# Substitutions in a nanobody designed against a molybdopterin synthase subunit

The target was the molybdopterin synthase sulfur carrier subunit from a Pseudomonadota bacterium.

Target sequence: MMGKVNVRFFANLKDLAGTDSLDFEIKDNMTVKEFVSKLLNELPALKAMMEQRRVFISINQEMAQNDDIIKDGDEIGLLPPFSGG

Starting nanobody (numbered sequentially along the chain): DVQLVESGGGSVQAGGSLRLSCAASGRKPGINVMAWFRQAPGKEREFVVAINTKGSITSYADSVKGRFTISVDNAKDTVYLQMNSLKPEDTAVYYCAAGSALATRTRRYDYWGLGTQVTVSS

The two are predicted to dock like this:
Amino acid sequence: MMGKVNVRFFANLKDLAGTDSLDFEIKDNMTVKEFVSKLLNELPALKAMMEQRRVFISINQEMAQNDDIIKDGDEIGLLPPFSGG
Amino acid sequence: DVQLVESGGGSVQAGGSLRLSCAASGRKPGINVMAWFRQAPGKEREFVVAINTKGSITSYADSVKGRFTISVDNAKDTVYLQMNSLKPEDTAVYYCAAGSALATRTRRYDYWGLGTQVTVSS
């Protein structure tokens, strides 16, 4: 009935989550914004970095925007900002 | 497998303090988080606090921030919950749990103690 995504945490975000990855239930037509809200309710240690906009979201290794739709089977990455290169 | 035994529960007056202990035995790779949950009569089990086993990251429910402090003593494989400024609404059975993520959901925790009762009277 409901879909599932694999969430991957990179760099220091692994410590804040307590794990490198977890499976997360999603609903049809769930946006990135909705996903982040539900993720922070479940993993509240991440809230400060998300509120300070120090976390980027990827879907299948491509950077995502708040209104993008998450689909069953996606890999969702949480990444800290890069300094460029 | 991991086995968890809580102790330190009891009855206190509002404003009082209690210290709970959760002794862990056994090990399982990937089990790096300890947490306390509580269940009041007629309510669902709710998240109180979690800590990673290194003791470096904590996450508290808003209702207990500033009053409760979690700590870990790895030499004794024991997690402590210091509960100060207790209120009647803190009355519940307190459960120790172990899992892999610093999470607020019970399904993220694979191992559970049997619980210890805390009663706070007004």
């Amino acid at each position: 009935m409901m879909g599932k995504v694999n969430v991957r945490f990179f760099a220091n975000l692994k410590d804040l989550a307590g794990t490198d990855s977890l499976d997360f239930e999603i609903k049809d037509n769930m946006t990135v914004k909705e996903f982040v809200s539900k993720l922070l309710n479940e993993l509240p240690a991440l809230k400060a970095m998300m509120e300070q906009r120090r976390v980027f979201i990827s879907i299948n290794q491509e950077m995502a925007q708040n209104d993008d739709i998450i689909k069953d089977g996606d890999e969702i990455g949480l990444l800290p900002p890069f300094s460029g290169g | 497998d991991v086995q968890l035994v809580e102790s330190g529960g009891g009855s206190v007056q509002a404003g009082g303090s209690l210290r709970l202990s959760c002794a862990a035995s056994g090990r399982k790779p990937g089990i790096n988080v300890m947490a306390w949950f509580r269940q009041a009569p007629g309510k669902e089990r709710e998240f109180v606090v979690a800590i990673n086993t290194k003791g470096s990251i904590t996450s508290y429910a808003d209702s207990v921030k500033g009053r409760f402090t979690i700590s870990v003593d790895n030499a004794k494989d024991t997690v402590y919950l210091q509960m100060n400024s207790l209120k009647p609404e803190d009355t519940a059975v307190y459960y120790c749990a172990a899992g892999s993520a610093l999470a607020t959901r019970t399904r993220r925790y694979d191992y559970w103690g049997l619980g210890t009762q805390v009663t706070v009277s007004s």

All structures and changes in binding were computed, not measured.

## Round 1: L102Y/T104S

With L102Y/T104S, predicted binding came out far weaker than for the starting design. In the binder's CDR3, L102 had packed against target A17 and G18, with a backbone hydrogen bond to A17. Binder T104 had hydrogen-bonded to the backbone of target N41 and E42 and rested against P44. The variant could not be placed reliably; tyrosine may have been too bulky so near the target backbone.

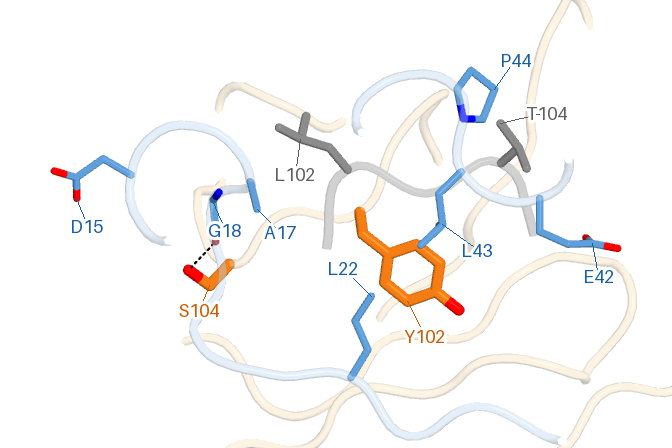
L102Y/T104S near target A17, G18, E42 and P44, with old side chains gray, new ones orange and target residues blue. Throughout, dashed lines are the polar contacts of just the one model drawn; only those that persist from model to model count as bonds in the text.

## Round 2: I57Y/S59Y

Carrying I57Y/S59Y, the binder was predicted to attach much less firmly. In CDR2, I57 had lain against target L16, while S59 only grazed target P44 and A45. No dependable binding mode emerged, possibly because two aromatic rings crowded this edge of the interface.

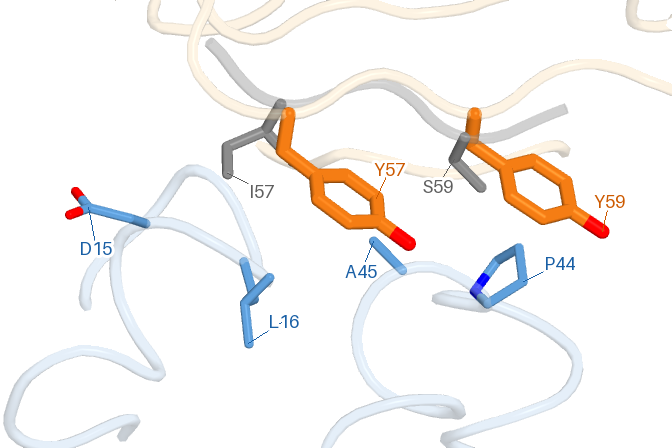
I57Y/S59Y beside target D15, L16, P44 and A45.

## Round 3: A101L/T104I

Engineered into the parent sequence, A101L/T104I greatly loosened modelled binding. Binder A101 had made only faint contact around target A17, L22 and L43. The variant's placement was uncertain, but isoleucine lacks the hydroxyl with which T104 could bond to the target backbone at N41 and E42, a plausible cost.

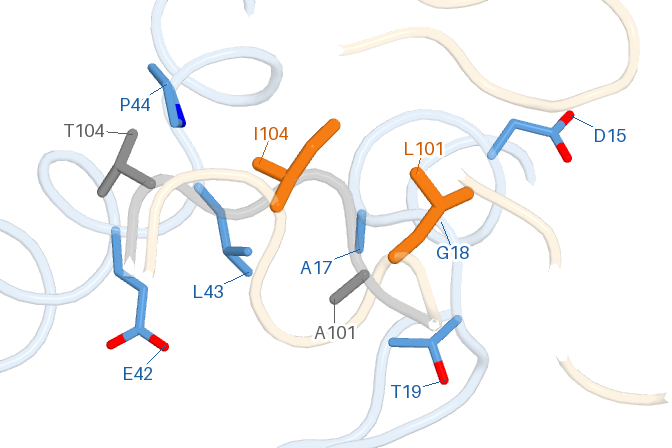
A101L/T104I superimposed on the parent's pose, near target A17, E42, L43 and P44.

## Round 4: I57P/S100D

With I57P/S100D, computed binding was far weaker. Binder I57 had contacted target L16, and S100 in CDR3 had brushed the target loop at G18 and T19. No reliable complex was obtained. Proline may have distorted CDR2, or aspartate may have been unwelcome on an acidic target.

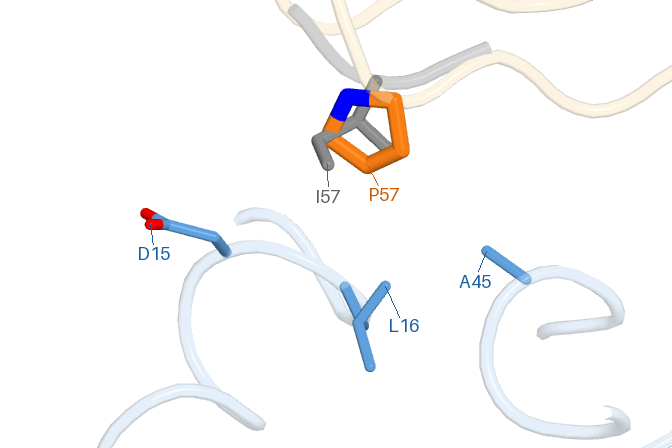
I57P beside target D15, L16 and A45.

## Round 5: I31T/A103G

Carrying I31T/A103G, the binder was expected to hold the target much less firmly. Position 31 in CDR1 made no consistent contact in either form. The binder adopted a different pose, in which position 103 grazed target G18 instead of E42 and L43. Glycine may have made CDR3 too flexible, although such light contacts did not explain the loss.

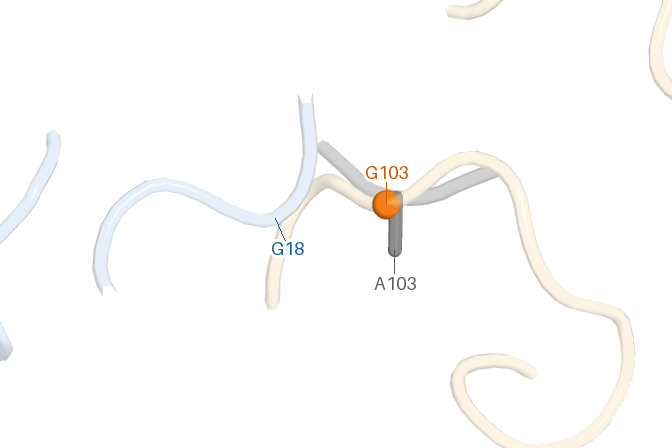
A103G near target G18, with the parent binder superimposed on the new pose.

## Round 6: S59I/T104Y

Introducing S59I/T104Y sharply loosened predicted binding. Binder S59 and T104 had both sat near target P44, with T104 bonded to the neighboring backbone. The variant had no trustworthy pose. A tyrosine hydroxyl lies much farther from the main chain than that of threonine and probably could not reproduce those bonds.

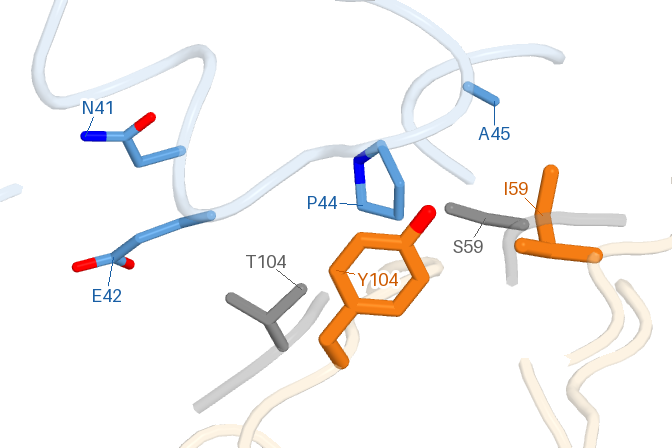
S59I/T104Y near target N41, E42, P44 and A45.

## Round 7: S56G/I57S

With S56G/I57S, predicted binding came out stronger, and this variant became the parent sequence. Binder S57 kept the contact that isoleucine had made with target L16, and also packed against and hydrogen-bonded to D15 in the same helix. Position 56, previously clear of the target, now brushed D15.

Binder N52 and the backbone of G55 also gained hydrogen bonds to target D15, while binder L102 lost its packing against A17. A small polar side chain beside a flexible glycine apparently let CDR2 close around the aspartate.

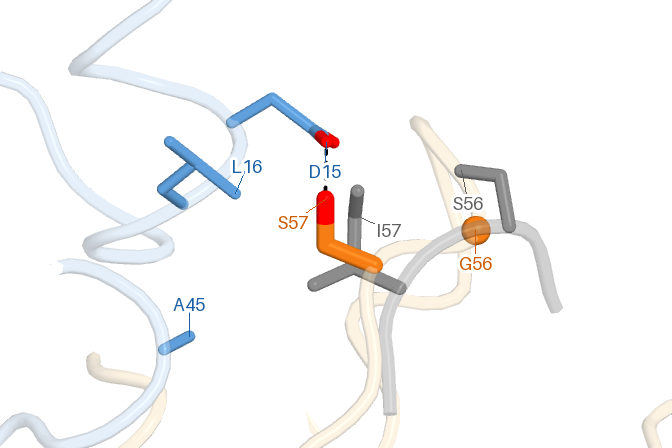
S56G/I57S beside target D15, L16 and A45.

## Round 8: S100L/R108V

Carrying S100L/R108V, the binder was predicted to attach far less firmly. In CDR3, R108 had formed a salt bridge with target E42, hydrogen-bonded to the D23 backbone and packed against L22, whereas S100 had little contact. The variant could not be positioned with confidence. Valine is short and nonpolar and could not have supplied arginine's polar interactions.

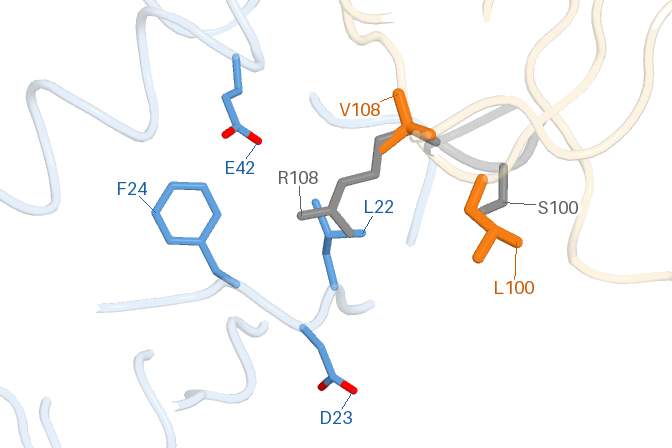
S100L/R108V near target L22, D23, F24 and E42.

## Round 9: S57I/R108N

Engineered into the parent sequence, S57I/R108N loosened computed binding. Binder I57 still packed against target D15 and L16, but its position no longer offered a hydrogen bond, and N52 and G55 each lost one to D15. Binder N108, presumably too short, made none of arginine's contacts. A new salt bridge between binder R107 and target E25 evidently did not compensate.

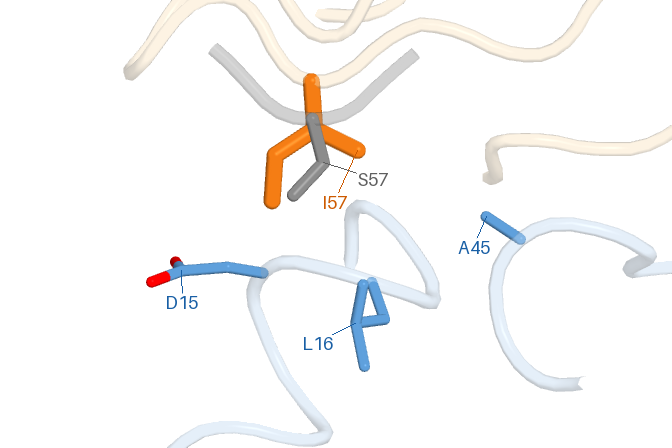
S57I beside target D15, L16 and A45.

## Round 10: T104V/R105F

With T104V/R105F, modelled binding was far weaker, and no reliable pose was found. In the parent, binder R105 had lain against target E42, a poor partner for phenylalanine. Valine matches threonine in shape but replaces its hydroxyl with a methyl group, again pointing to a role for that hydroxyl, although either substitution could have been responsible.

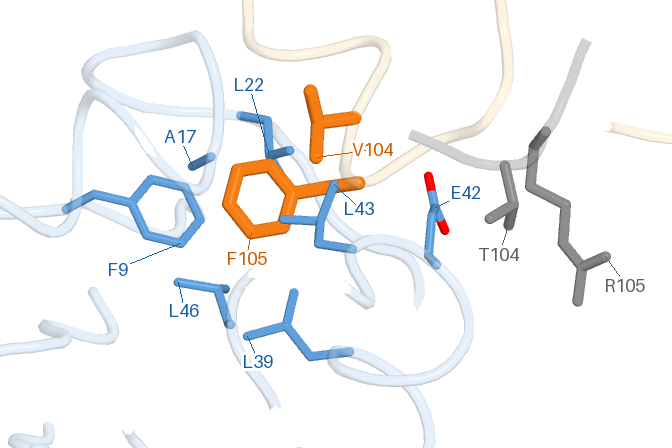
T104V/R105F superimposed on the parent's pose, near target A17, L22, E42 and L43.

## Round 11: S100L/R108E

Carrying S100L/R108E, the binder was expected to attach much less firmly. The complex was poorly defined, but glutamate in place of R108 would exchange a salt bridge to target E42 for likely repulsion. S100L was also present in round 8, so its effect could not be separated from that of losing the arginine.

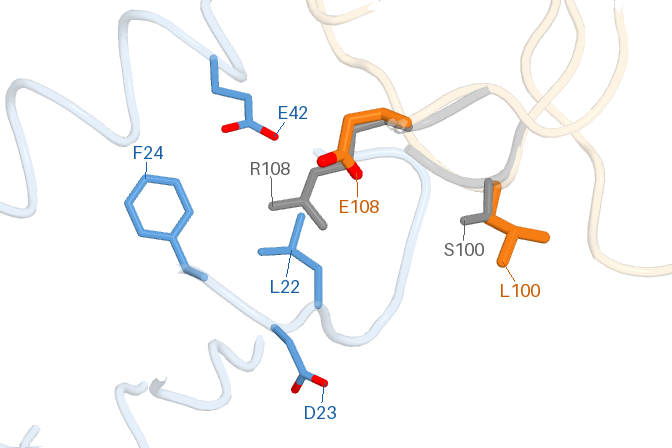
S100L/R108E superimposed on the parent's pose, near target L22, D23, F24 and E42.

## Round 12: S100L/L102W

Introducing S100L/L102W greatly loosened predicted binding and left the pose uncertain. In this parent, binder L102 sat against target L16 and A45 and kept its backbone bond to A17. Tryptophan, like tyrosine in round 1, may have been too large for this space between two helices, though S100L remained an alternative explanation.

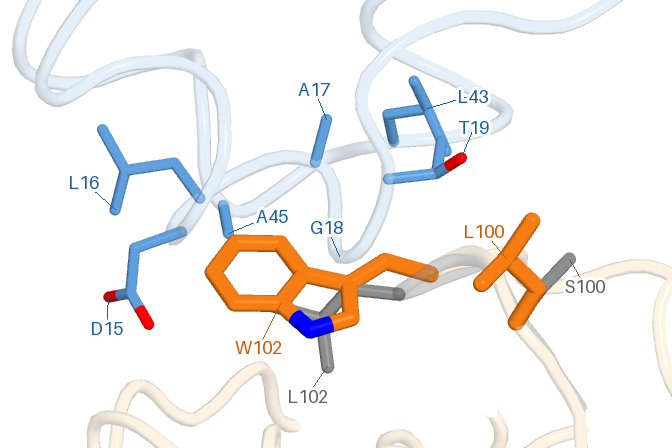
S100L/L102W superimposed on the parent's pose, near target L16, A17, G18 and A45.

## Round 13: T104S/R108Y

With T104S/R108Y, predicted binding came out stronger, and both substitutions entered the parent sequence. Binder S104 preserved threonine's hydrogen bonds to the backbone of target N41 and E42 and its contact with P44. This suggested that the methyl group was dispensable and that L102Y was the likelier problem in round 1.

Binder Y108 gave up arginine's salt bridge and its contacts with target L22 and D23, but hydrogen-bonded to E42 and packed against E42 and L43. Binder L102 also regained its packing against target A17. Tyrosine seemed to suit a site where an acid adjoins leucines, since it offers both a hydrogen-bond donor and a broad nonpolar face.

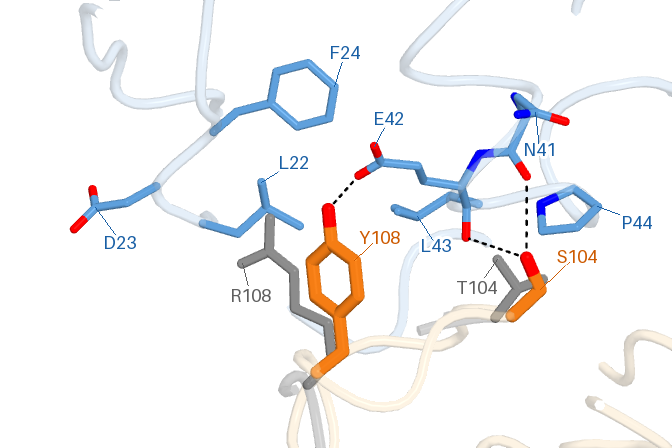
T104S/R108Y near target L22, N41, E42, L43 and P44.

## Round 14: S59Q/A103Q

Carrying S59Q/A103Q, the binder was predicted to attach far less firmly. Binder A103 had by now settled against target L43, and S59 still lay at the fringe of P44 and A45. The variant had no dependable placement, perhaps because long polar side chains fitted poorly against these nonpolar residues.

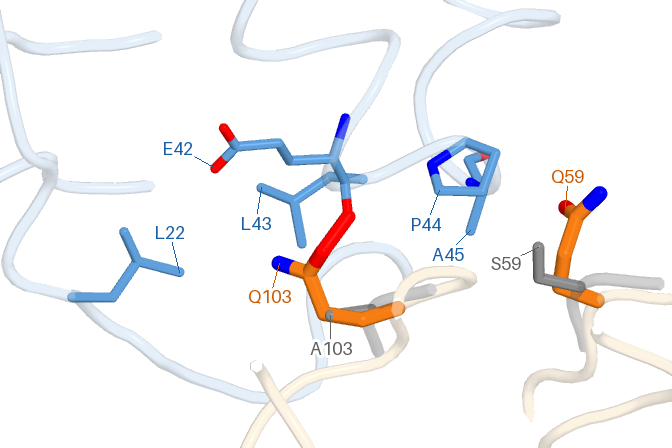
S59Q/A103Q near target E42, L43, P44 and A45.

## Round 15: R107Q/Y108N

Engineered into the parent sequence, R107Q/Y108N greatly loosened modelled binding. Binder R107 had formed a salt bridge with target E42, whereas neutral Q107 made no lasting contact. Binder N108 only grazed E42, without tyrosine's hydrogen bond or its packing against target L43. The combined loss suggested that E42 was a major anchor.

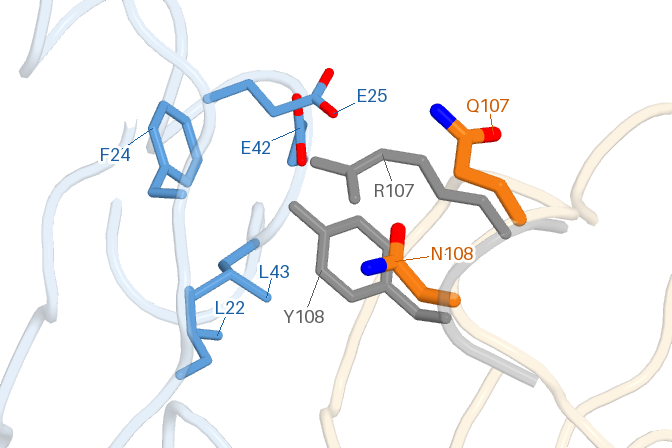
R107Q/Y108N near target L22, E25, E42 and L43.

## Round 16: S57I/S104D

With S57I/S104D, computed binding came out weaker. As in round 9, binder I57 retained packing but could not hydrogen-bond to target D15, and the bonds from N52 and G55 to the D15 side chain disappeared. Binder D104 kept the backbone-to-backbone bond with target E42 and packed against E42 and P44, but lost serine's side-chain bonds, as expected of a carboxylate that cannot donate to backbone carbonyls. Binder L102 also ceased to pack against target A17.

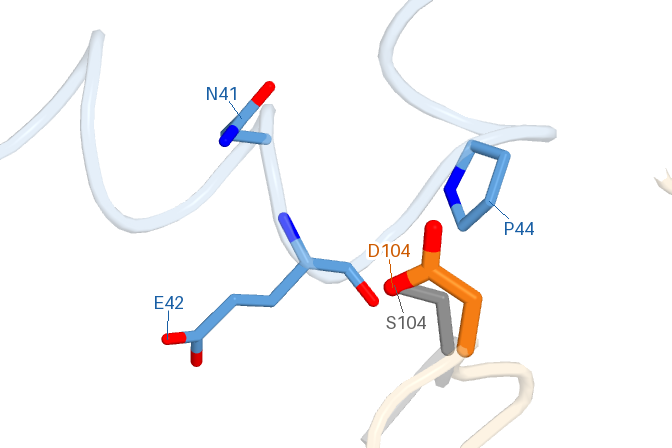
S104D beside target N41, E42 and P44.

## Round 17: S100R/A101V

Carrying S100R/A101V, the binder was predicted to attach more firmly, and both substitutions were kept. Binder V101 packed against target L22 and L43, where alanine had made only glancing contacts, and Y108 gained contact with L22. Binder R100, like serine, merely brushed target A17, G18 and T19. Better filling of the leucine patch was the simplest explanation, but the substitutions were not tested separately, and arginine's charge may also have helped.

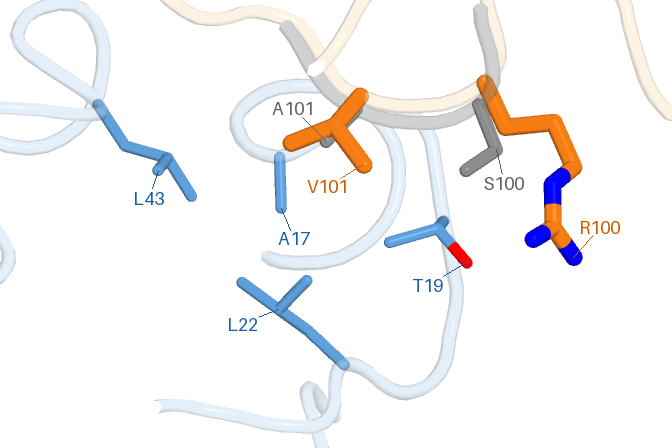
S100R/A101V near target A17, T19, L22 and L43.

## Final design

The best design, from round 17, carried S56G/I57S/S100R/A101V/T104S/R108Y. It was predicted to bind far more strongly than the starting nanobody, with a confidently modelled interface.

Final sequence: DVQLVESGGGSVQAGGSLRLSCAASGRKPGINVMAWFRQAPGKEREFVVAINTKGGSTSYADSVKGRFTISVDNAKDTVYLQMNSLKPEDTAVYYCAAGRVLASRTRYYDYWGLGTQVTVSS

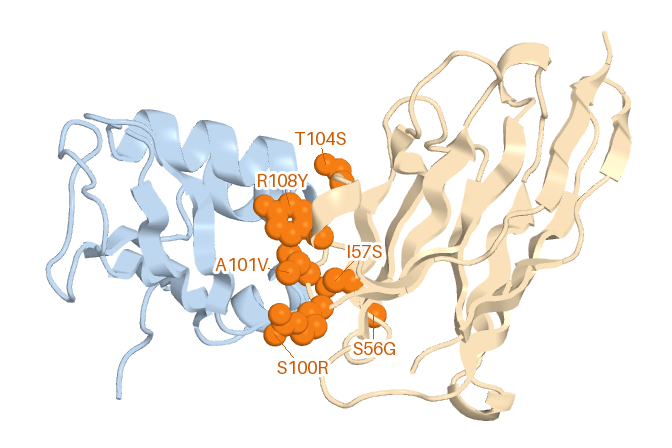
The final complex, with the target pale blue, the binder pale orange and side chains that differ from the start shown as orange spheres.

## What the target wants from a binder

The predictions favored a binder that engaged two acidic target residues, D15 and E42, and covered the nonpolar surface between them. At D15, they favored hydrogen-bond donors from CDR2: N52, the G55 backbone and a serine at 57, with glycine at 56. At target N41 and E42, they favored serine or threonine at binder position 104, arginines at 105 and 107, and a long donor at 108, where the best design had tyrosine.

For nonpolar contacts, the predictions favored modest aliphatic side chains: V101 against target L22 and L43, L102 against L16, A17 and A45, and alanine at 103. Binder position 59, beside target A45, did best as serine.

The predictions disfavored variants with aromatics at 102, larger residues at 59, glycine or glutamine at 103, leucine or aspartate at 100, loss of the small hydroxyl side chain at 57 or 104, or a short or acidic residue at 108. Because every round changed two positions, these preferences remain inferences, best supported where the same contacts were lost repeatedly, as around target D15 and E42.